Biochemist: What is the target?

Structural biologist: A SUKH-4 immunity protein from Hymenobacter, possibly just one domain of it.

Biochemist: Here is its sequence: MSITLLPVLEVAAPAIDWDQVGPSPFATFWQNPSAWEEFQAKILRLSGFADHRQAVKGSKYLRIDDWQPEGLRRLINAHLGATGDDRMPVEESCALFGGGVLFIDNVPVLFPQCCSTIATVYDWKPLLVPQFQEGYFCLEGHPAPKAIREEEYLTIICEDEGEDFYPPTPPVIRVKVADLAVAVEQAEWQMQRLCEQVNALSAEFGAESISRYLIQGV

And the starting minibinder: MKNREKHRVIVLVMKNVYIALKEGVPREEIFEELEELAEELPEYKDFIKAIIEELRKLSDEELELLALGFKFGPDQRVAKFFRKLLRK

This is the structural model for those sequences.
Amino acid sequence: MSITLLPVLEVAAPAIDWDQVGPSPFATFWQNPSAWEEFQAKILRLSGFADHRQAVKGSKYLRIDDWQPEGLRRLINAHLGATGDDRMPVEESCALFGGGVLFIDNVPVLFPQCCSTIATVYDWKPLLVPQFQEGYFCLEGHPAPKAIREEEYLTIICEDEGEDFYPPTPPVIRVKVADLAVAVEQAEWQMQRLCEQVNALSAEFGAESISRYLIQGV
Amino acid sequence: MKNREKHRVIVLVMKNVYIALKEGVPREEIFEELEELAEELPEYKDFIKAIIEELRKLSDEELELLALGFKFGPDQRVAKFFRKLLRK
Repeated sequence: MSITLLPVLEVAAPAIDWDQVGPSPFATFWQNPSAWEEFQAKILRLSGFADHRQAVKGSKYLRIDDWQPEGLRRLINAHLGATGDDRMPVEESCALFGGGVLFIDNVPVLFPQCCSTIATVYDWKPLLVPQFQEGYFCLEGHPAPKAIREEEYLTIICEDEGEDFYPPTPPVIRVKVADLAVAVEQAEWQMQRLCEQVNALSAEFGAESISRYLIQGV
Repeated sequence: MKNREKHRVIVLVMKNVYIALKEGVPREEIFEELEELAEELPEYKDFIKAIIEELRKLSDEELELLALGFKFGPDQRVAKFFRKLLRK
């Protein structure tokens, strides 16, 4: 069993002319990935992110390992809001929207849920502590999955009474703690690189170490 | 409150609004449920009540559109409202 936790970002609430985008494709991106890939690429182009790769074909999620300073600056400015009185100071903001995609045997099985942020990637590590017994995690998103520790295994429950997981997610995911630990370590390395890139822009936003707010969500 | 905590509380409130609207719960009962949620979470009570105060200013249609936007695809209006709540 191969396990990967892939950190991803999204361009939330793009300020674009939706008439130029047109209607969304039929079905969902996991049922119709080629049409959704074209649809998402159009949104990215209109949003100024034409050179950014979809982390999963047809999804709104972007890889974090190929960003340039100009792209990150654009994403951060869009996140904080337009110029003027309703622009958010970075210290008061939430983290950039995104999260981690769990892959099992190279198949994406659990995506960040609505409203999730890139900071939720860090919520996976506490599940690995030997004393962890059970709890909901990735709480910036809804619905949130629940993890249950059973010796050397974690059981991840992807069910909620009031709303469905999107995309459709296996209701029960069982992984070895040791395999997940490797995936989390690799994800954290990618997160560290992203923090360094974001922090390089800090002076432009009038603060120090802005990754504390935009990536870690402190 | 830290920013992550504010985000989590906003998401929790808006999830409850979305679910209640989907189940056909009358507007005033939704706010009563949110007041109960505030009492159940004393460390976040003041913040939840501030969110409720902002939600009460919305019409029925605006509340529904906001809850759907938080679930299915925020636009700029939803994004502005979210930032407003974070500043509470």

What is the site like?

Structural biologist: It is mostly loops, with acidic residues such as D123, E140 and E163 alongside nonpolar ones such as M88, C94 and F97. The binder meets it mainly through helices 1 and 5. All structures and binding effects here are computed, not measured.

Biochemist: Do the binder changes R to Y at position 4 and K to H at position 71 improve or spoil binding?

Structural biologist: They are predicted to spoil it badly. In the parent sequence, R4 forms salt bridges with target D123 and E140, and K71 with target E163. Losing positive charge may matter, but this design has no reliable pose to interpret.

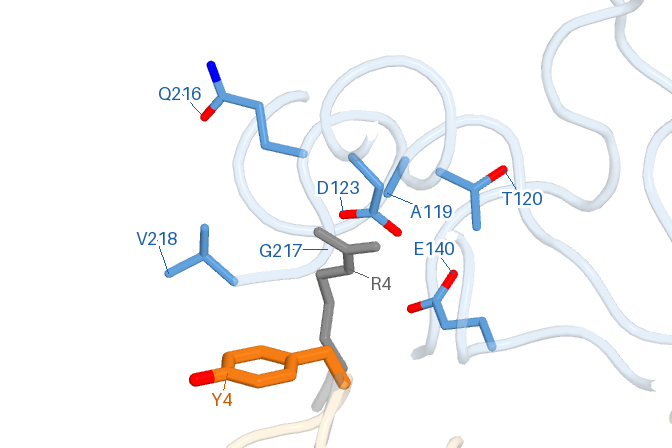
R to Y at position 4 near target D123 and E140, with the old side chain gray, the new orange and target residues blue. Dashes in these pictures mark polar contacts in a single prediction; the text counts only contacts that most of the models share.

Biochemist: Do K to Y at position 71 and F to I at position 72 bring stronger binding?

Structural biologist: No, predicted binding roughly matches the parent sequence, which stays. Y71 gives up the salt bridge and only grazes the target, while position 72 has little contact either way. That bridge seems dispensable here.

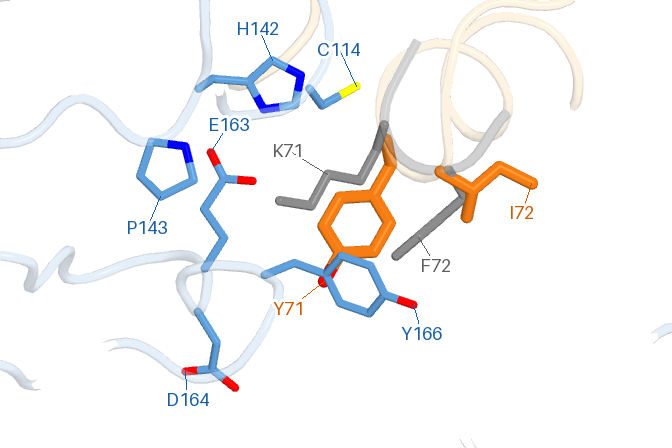
K to Y at position 71 and F to I at position 72, near target H142, E163 and Y166.

Biochemist: Do R to L at position 4, F to L at position 72 and K to E at position 80 favour binding?

Structural biologist: They strongly disfavour it in the prediction. L4 touches target E140 but cannot pair with its charge, E80 loses the salt bridge to target D86, and loop residue L72 stays peripheral. Removing positive charge from both helices plausibly suits this acidic surface poorly.

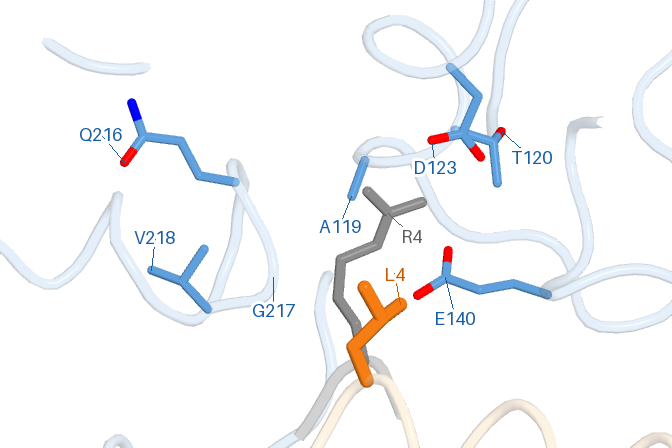
R to L at position 4, near target D123 and E140.

Biochemist: Rate R to K at position 8, K to R at position 15 and R to S at position 87 for affinity.

Structural biologist: Null, by prediction, so none is kept. R15 preserves the salt bridges to target D160 and E163. K8 loses those to target D123 and E140, and S87 loses its link to target E92, apparently tolerably.

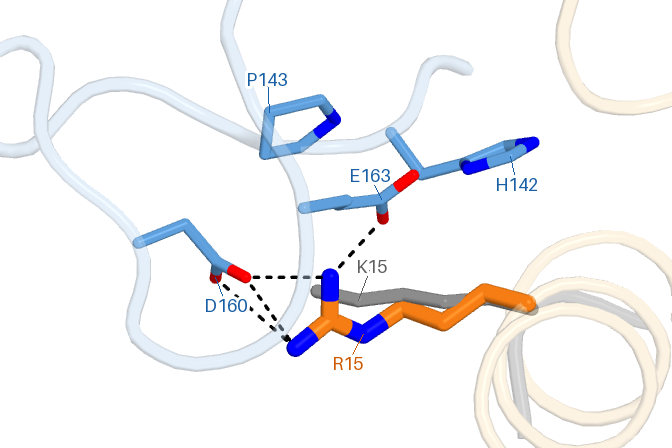
K to R at position 15, near target H142, D160 and E163.

Biochemist: Is the design with R to Q at position 8, L to V at position 86 and R to E at position 87 a stronger binder?

Structural biologist: No, it is predicted to be weaker. Q8 lacks the salt bridges, the shorter V86 leaves target M88 and C94, and E87 sits near target E92. Repulsion between those glutamates could contribute, as could the lost packing.

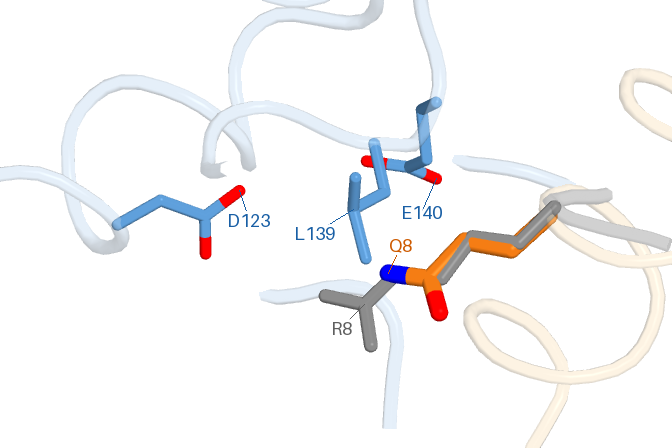
R to Q at position 8, near target D123, L139 and E140.

Biochemist: Before I order K to G at position 22, K to Y at position 71 and R to I at position 87, do they hurt?

Structural biologist: Yes, predicted binding suffers. G22 loses the hydrogen bond to the backbone of target G162, and Y71 and I87 forfeit salt bridges. Those bridges seemed expendable separately, so I suspect position 22 or the accumulated losses.

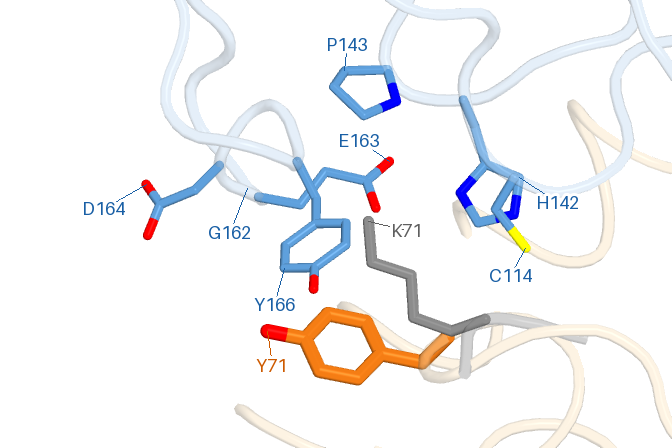
K to Y at position 71, near target H142, E163 and D164.

Biochemist: Do V to T at position 11, Y to L at position 18 and R to K at position 83 improve or spoil binding?

Structural biologist: Neither, the prediction suggests, so the parent sequence stands. T11, about valine's size, stays against target E140 and H142, and L18 remains marginal. K83 still rests on target M88. Both T11 and K83 add hydrogen bonds to the target backbone, without net benefit.

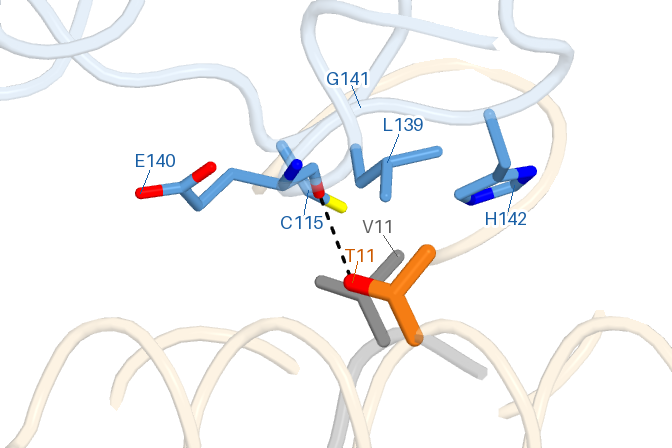
V to T at position 11, near target E140 and H142.

Biochemist: Do A to G at position 67 and P to L at position 74 strengthen binding?

Structural biologist: Yes, stronger binding is predicted, and both enter the parent sequence. Loop residue P74 only brushes target A13, whereas L74 forms a backbone hydrogen bond with it and packs against target F97. Leucine offers a backbone NH that proline lacks, plus nonpolar reach. Position 67 makes no steady contact, so L74 is the likelier cause, though it is not isolated.

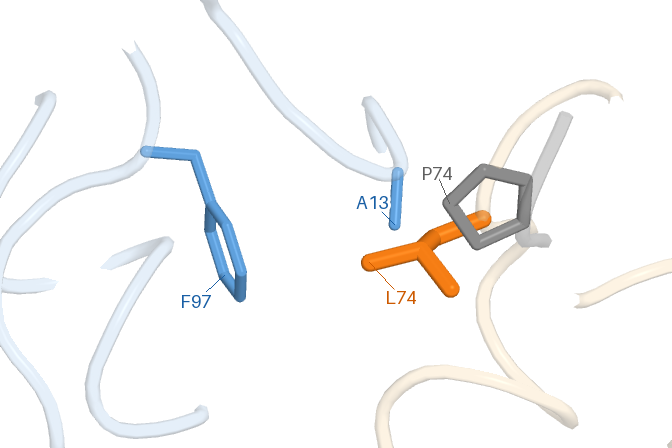
P to L at position 74, near target A13 and F97.

Biochemist: Do V to D at position 11 and K to L at position 71 favour binding?

Structural biologist: They are predicted to disfavour it heavily. D11 hydrogen-bonds to the backbone of target G141 but stops packing against E140, and L71 trades its salt bridge for contact with target C114 and H142. Placing a carboxylate in this acidic region is probably costly.

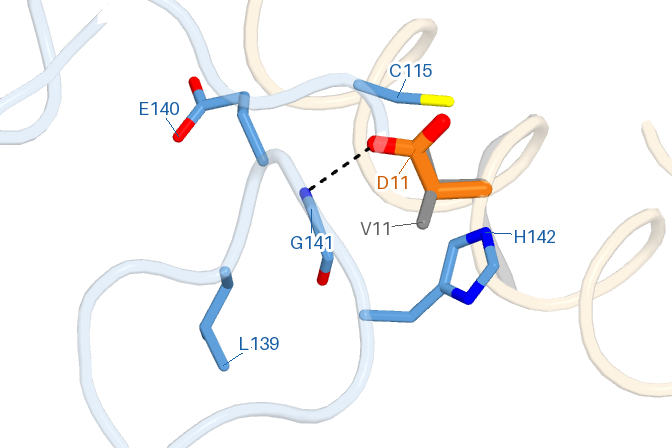
V to D at position 11, near target E140, G141 and H142.

Biochemist: How would you rate R to K at position 4 with K to Y at position 80?

Structural biologist: Null for predicted affinity, and neither is kept. K4 retains the salt bridges to target D123 and E140, while Y80 loses the one to target D86. Either positive side chain seems adequate at position 4, and the charge at 80 looks optional.

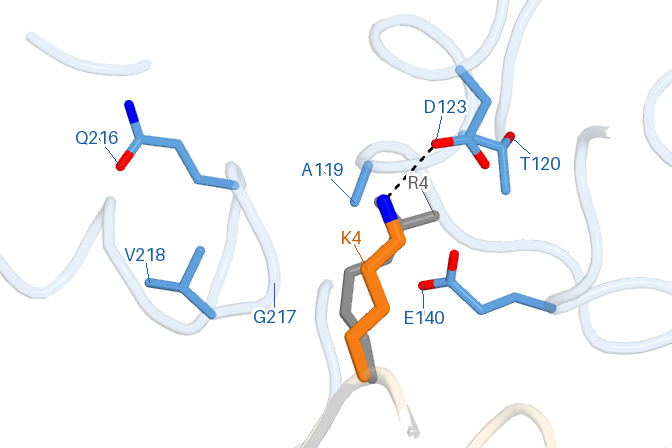
R to K at position 4, near target D123, E140 and G217.

Biochemist: Is the design with R to L at position 4 and Q to Y at position 76 stronger?

Structural biologist: No, it is a weaker binder as modelled. L4 again lacks the salt bridges, and Y76 loses glutamine's hydrogen bond to the backbone of target A13. Either loss could be responsible.

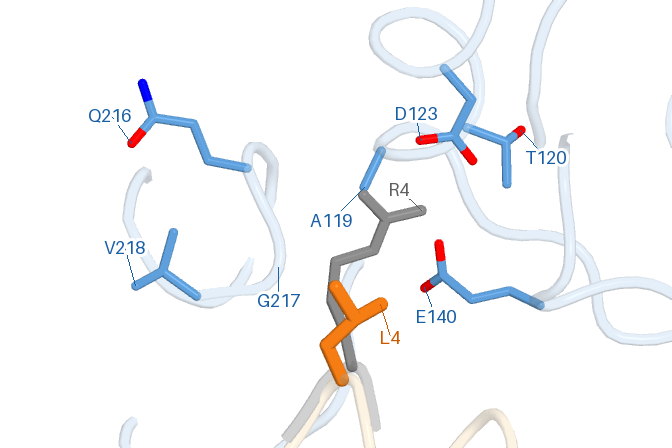
R to L at position 4, beside target A119, D123 and E140.

Biochemist: Would K to R at position 15, I to V at position 19 and A to V at position 79 hurt?

Structural biologist: No, they are predicted to help, and all join the parent sequence. R15 and V19 keep their predecessors' contacts. The larger V79 packs against target A13, which alanine hardly reaches, and binder L74 gains target A12 and C115. A snugger nonpolar fit may explain it, though no change is isolated.

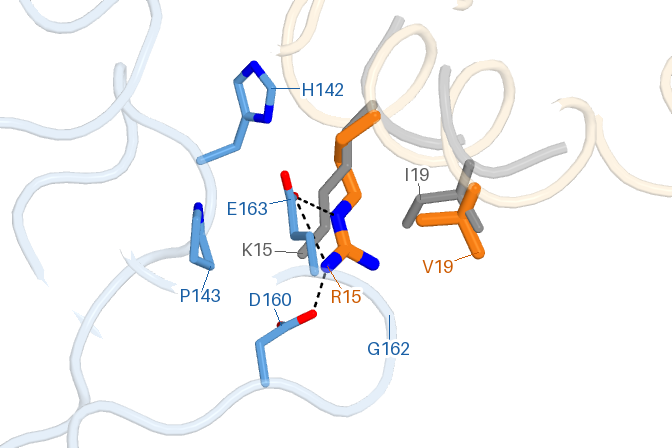
K to R at position 15 and I to V at position 19, near target D160, G162 and E163.

Biochemist: Do N to Y at position 3 and R to M at position 83 improve or spoil binding?

Structural biologist: They tend to spoil predicted binding. N3 hydrogen-bonds to the target backbone at E91 through S93, and R83 at A78 and H79. Both replacements lose those bonds, and M83's added packing on target C94 and F97 apparently fails to compensate.

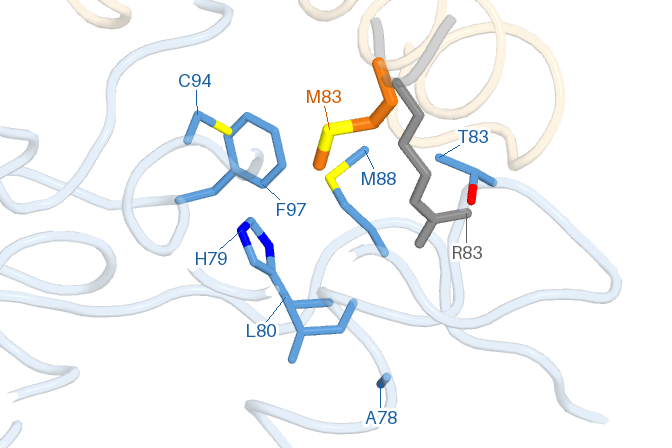
R to M at position 83, near target A78, H79, M88 and F97.

Biochemist: Do L to F at position 74, Q to L at position 76 and F to D at position 82 bring stronger binding?

Structural biologist: No, predicted binding weakens. F74 abandons leucine's contacts for target K60, L76 loses the hydrogen bond to target A13, and D82 stops packing against target C115. The nonpolar patch may accommodate neither a bulkier residue at 74 nor a charge at 82.

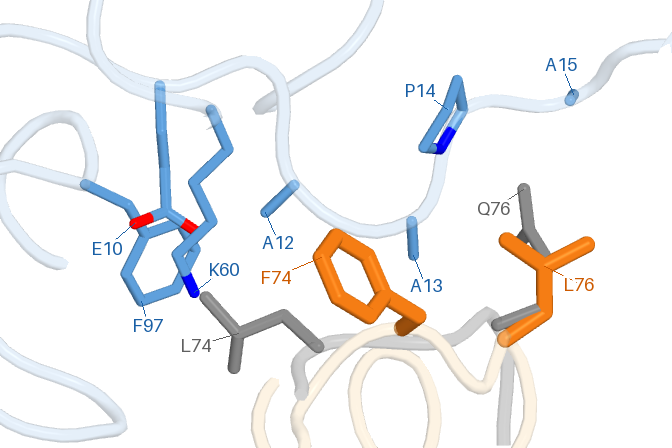
L to F at position 74 and Q to L at position 76, near target A13, K60 and F97.

Biochemist: Do V to L at position 11, Q to V at position 76 and F to Y at position 82 favour binding?

Structural biologist: They are expected to disfavour it sharply. L11 touches more of the target, V76 loses the bond to target A13, and Y82 shifts from target C115 to C94. Binder H7, R8 and F70 also lose contacts, perhaps through crowding, but the contacts do not fully explain so large a drop.

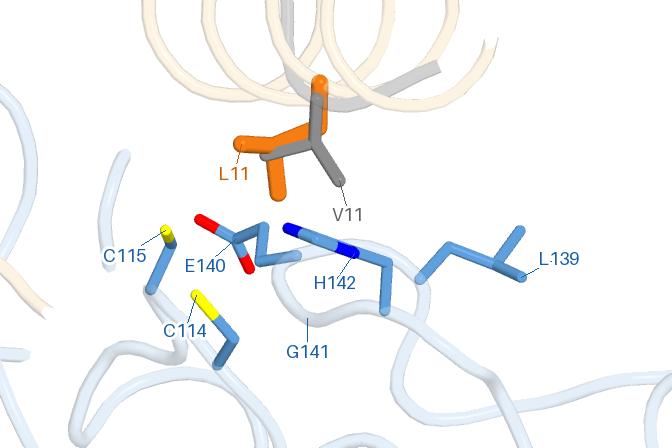
V to L at position 11, near target C115, E140 and H142.

Biochemist: Which design is best overall?

Structural biologist: The one carrying R15, V19, G67, L74 and V79, predicted to bind far better than the start, with a confidently modelled interface: MKNREKHRVIVLVMRNVYVALKEGVPREEIFEELEELAEELPEYKDFIKAIIEELRKLSDEELELLGLGFKFGLDQRVVKFFRKLLRK

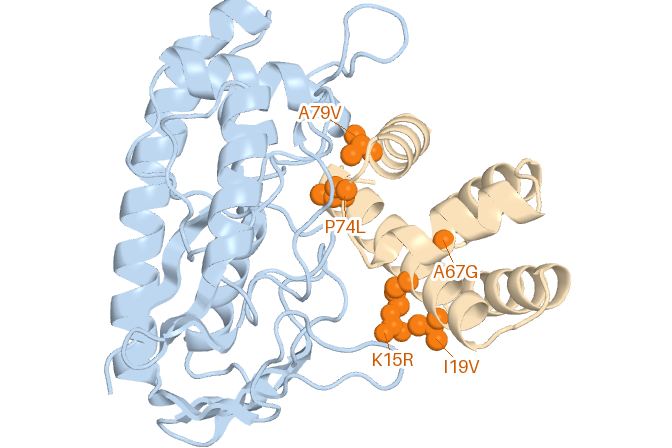
The final complex, with the target pale blue, the binder pale orange and side chains differing from the start as orange spheres.

Biochemist: So what does this target want from a binder?

Structural biologist: The predictions favour positive side chains at binder positions 4 and 15, facing target D123, E140, D160 and E163, and a compact, uncharged residue at 11. They favour nonpolar packing from L74, V79, F82 and L86 across target A13, C115, C94 and M88, with N3, K22, Q76 and a basic residue at 83 bonding to the target backbone. Individual salt bridges from 8, 71, 80 and 87 look more negotiable.

Since the changes come in groups, the cautions are inferences: avoid uncharged residues at 4, acids at 11, 80, 82 and 87, extra bulk at 11 or beyond leucine at 74, and trading hydrogen bonds to the target backbone for mere contact.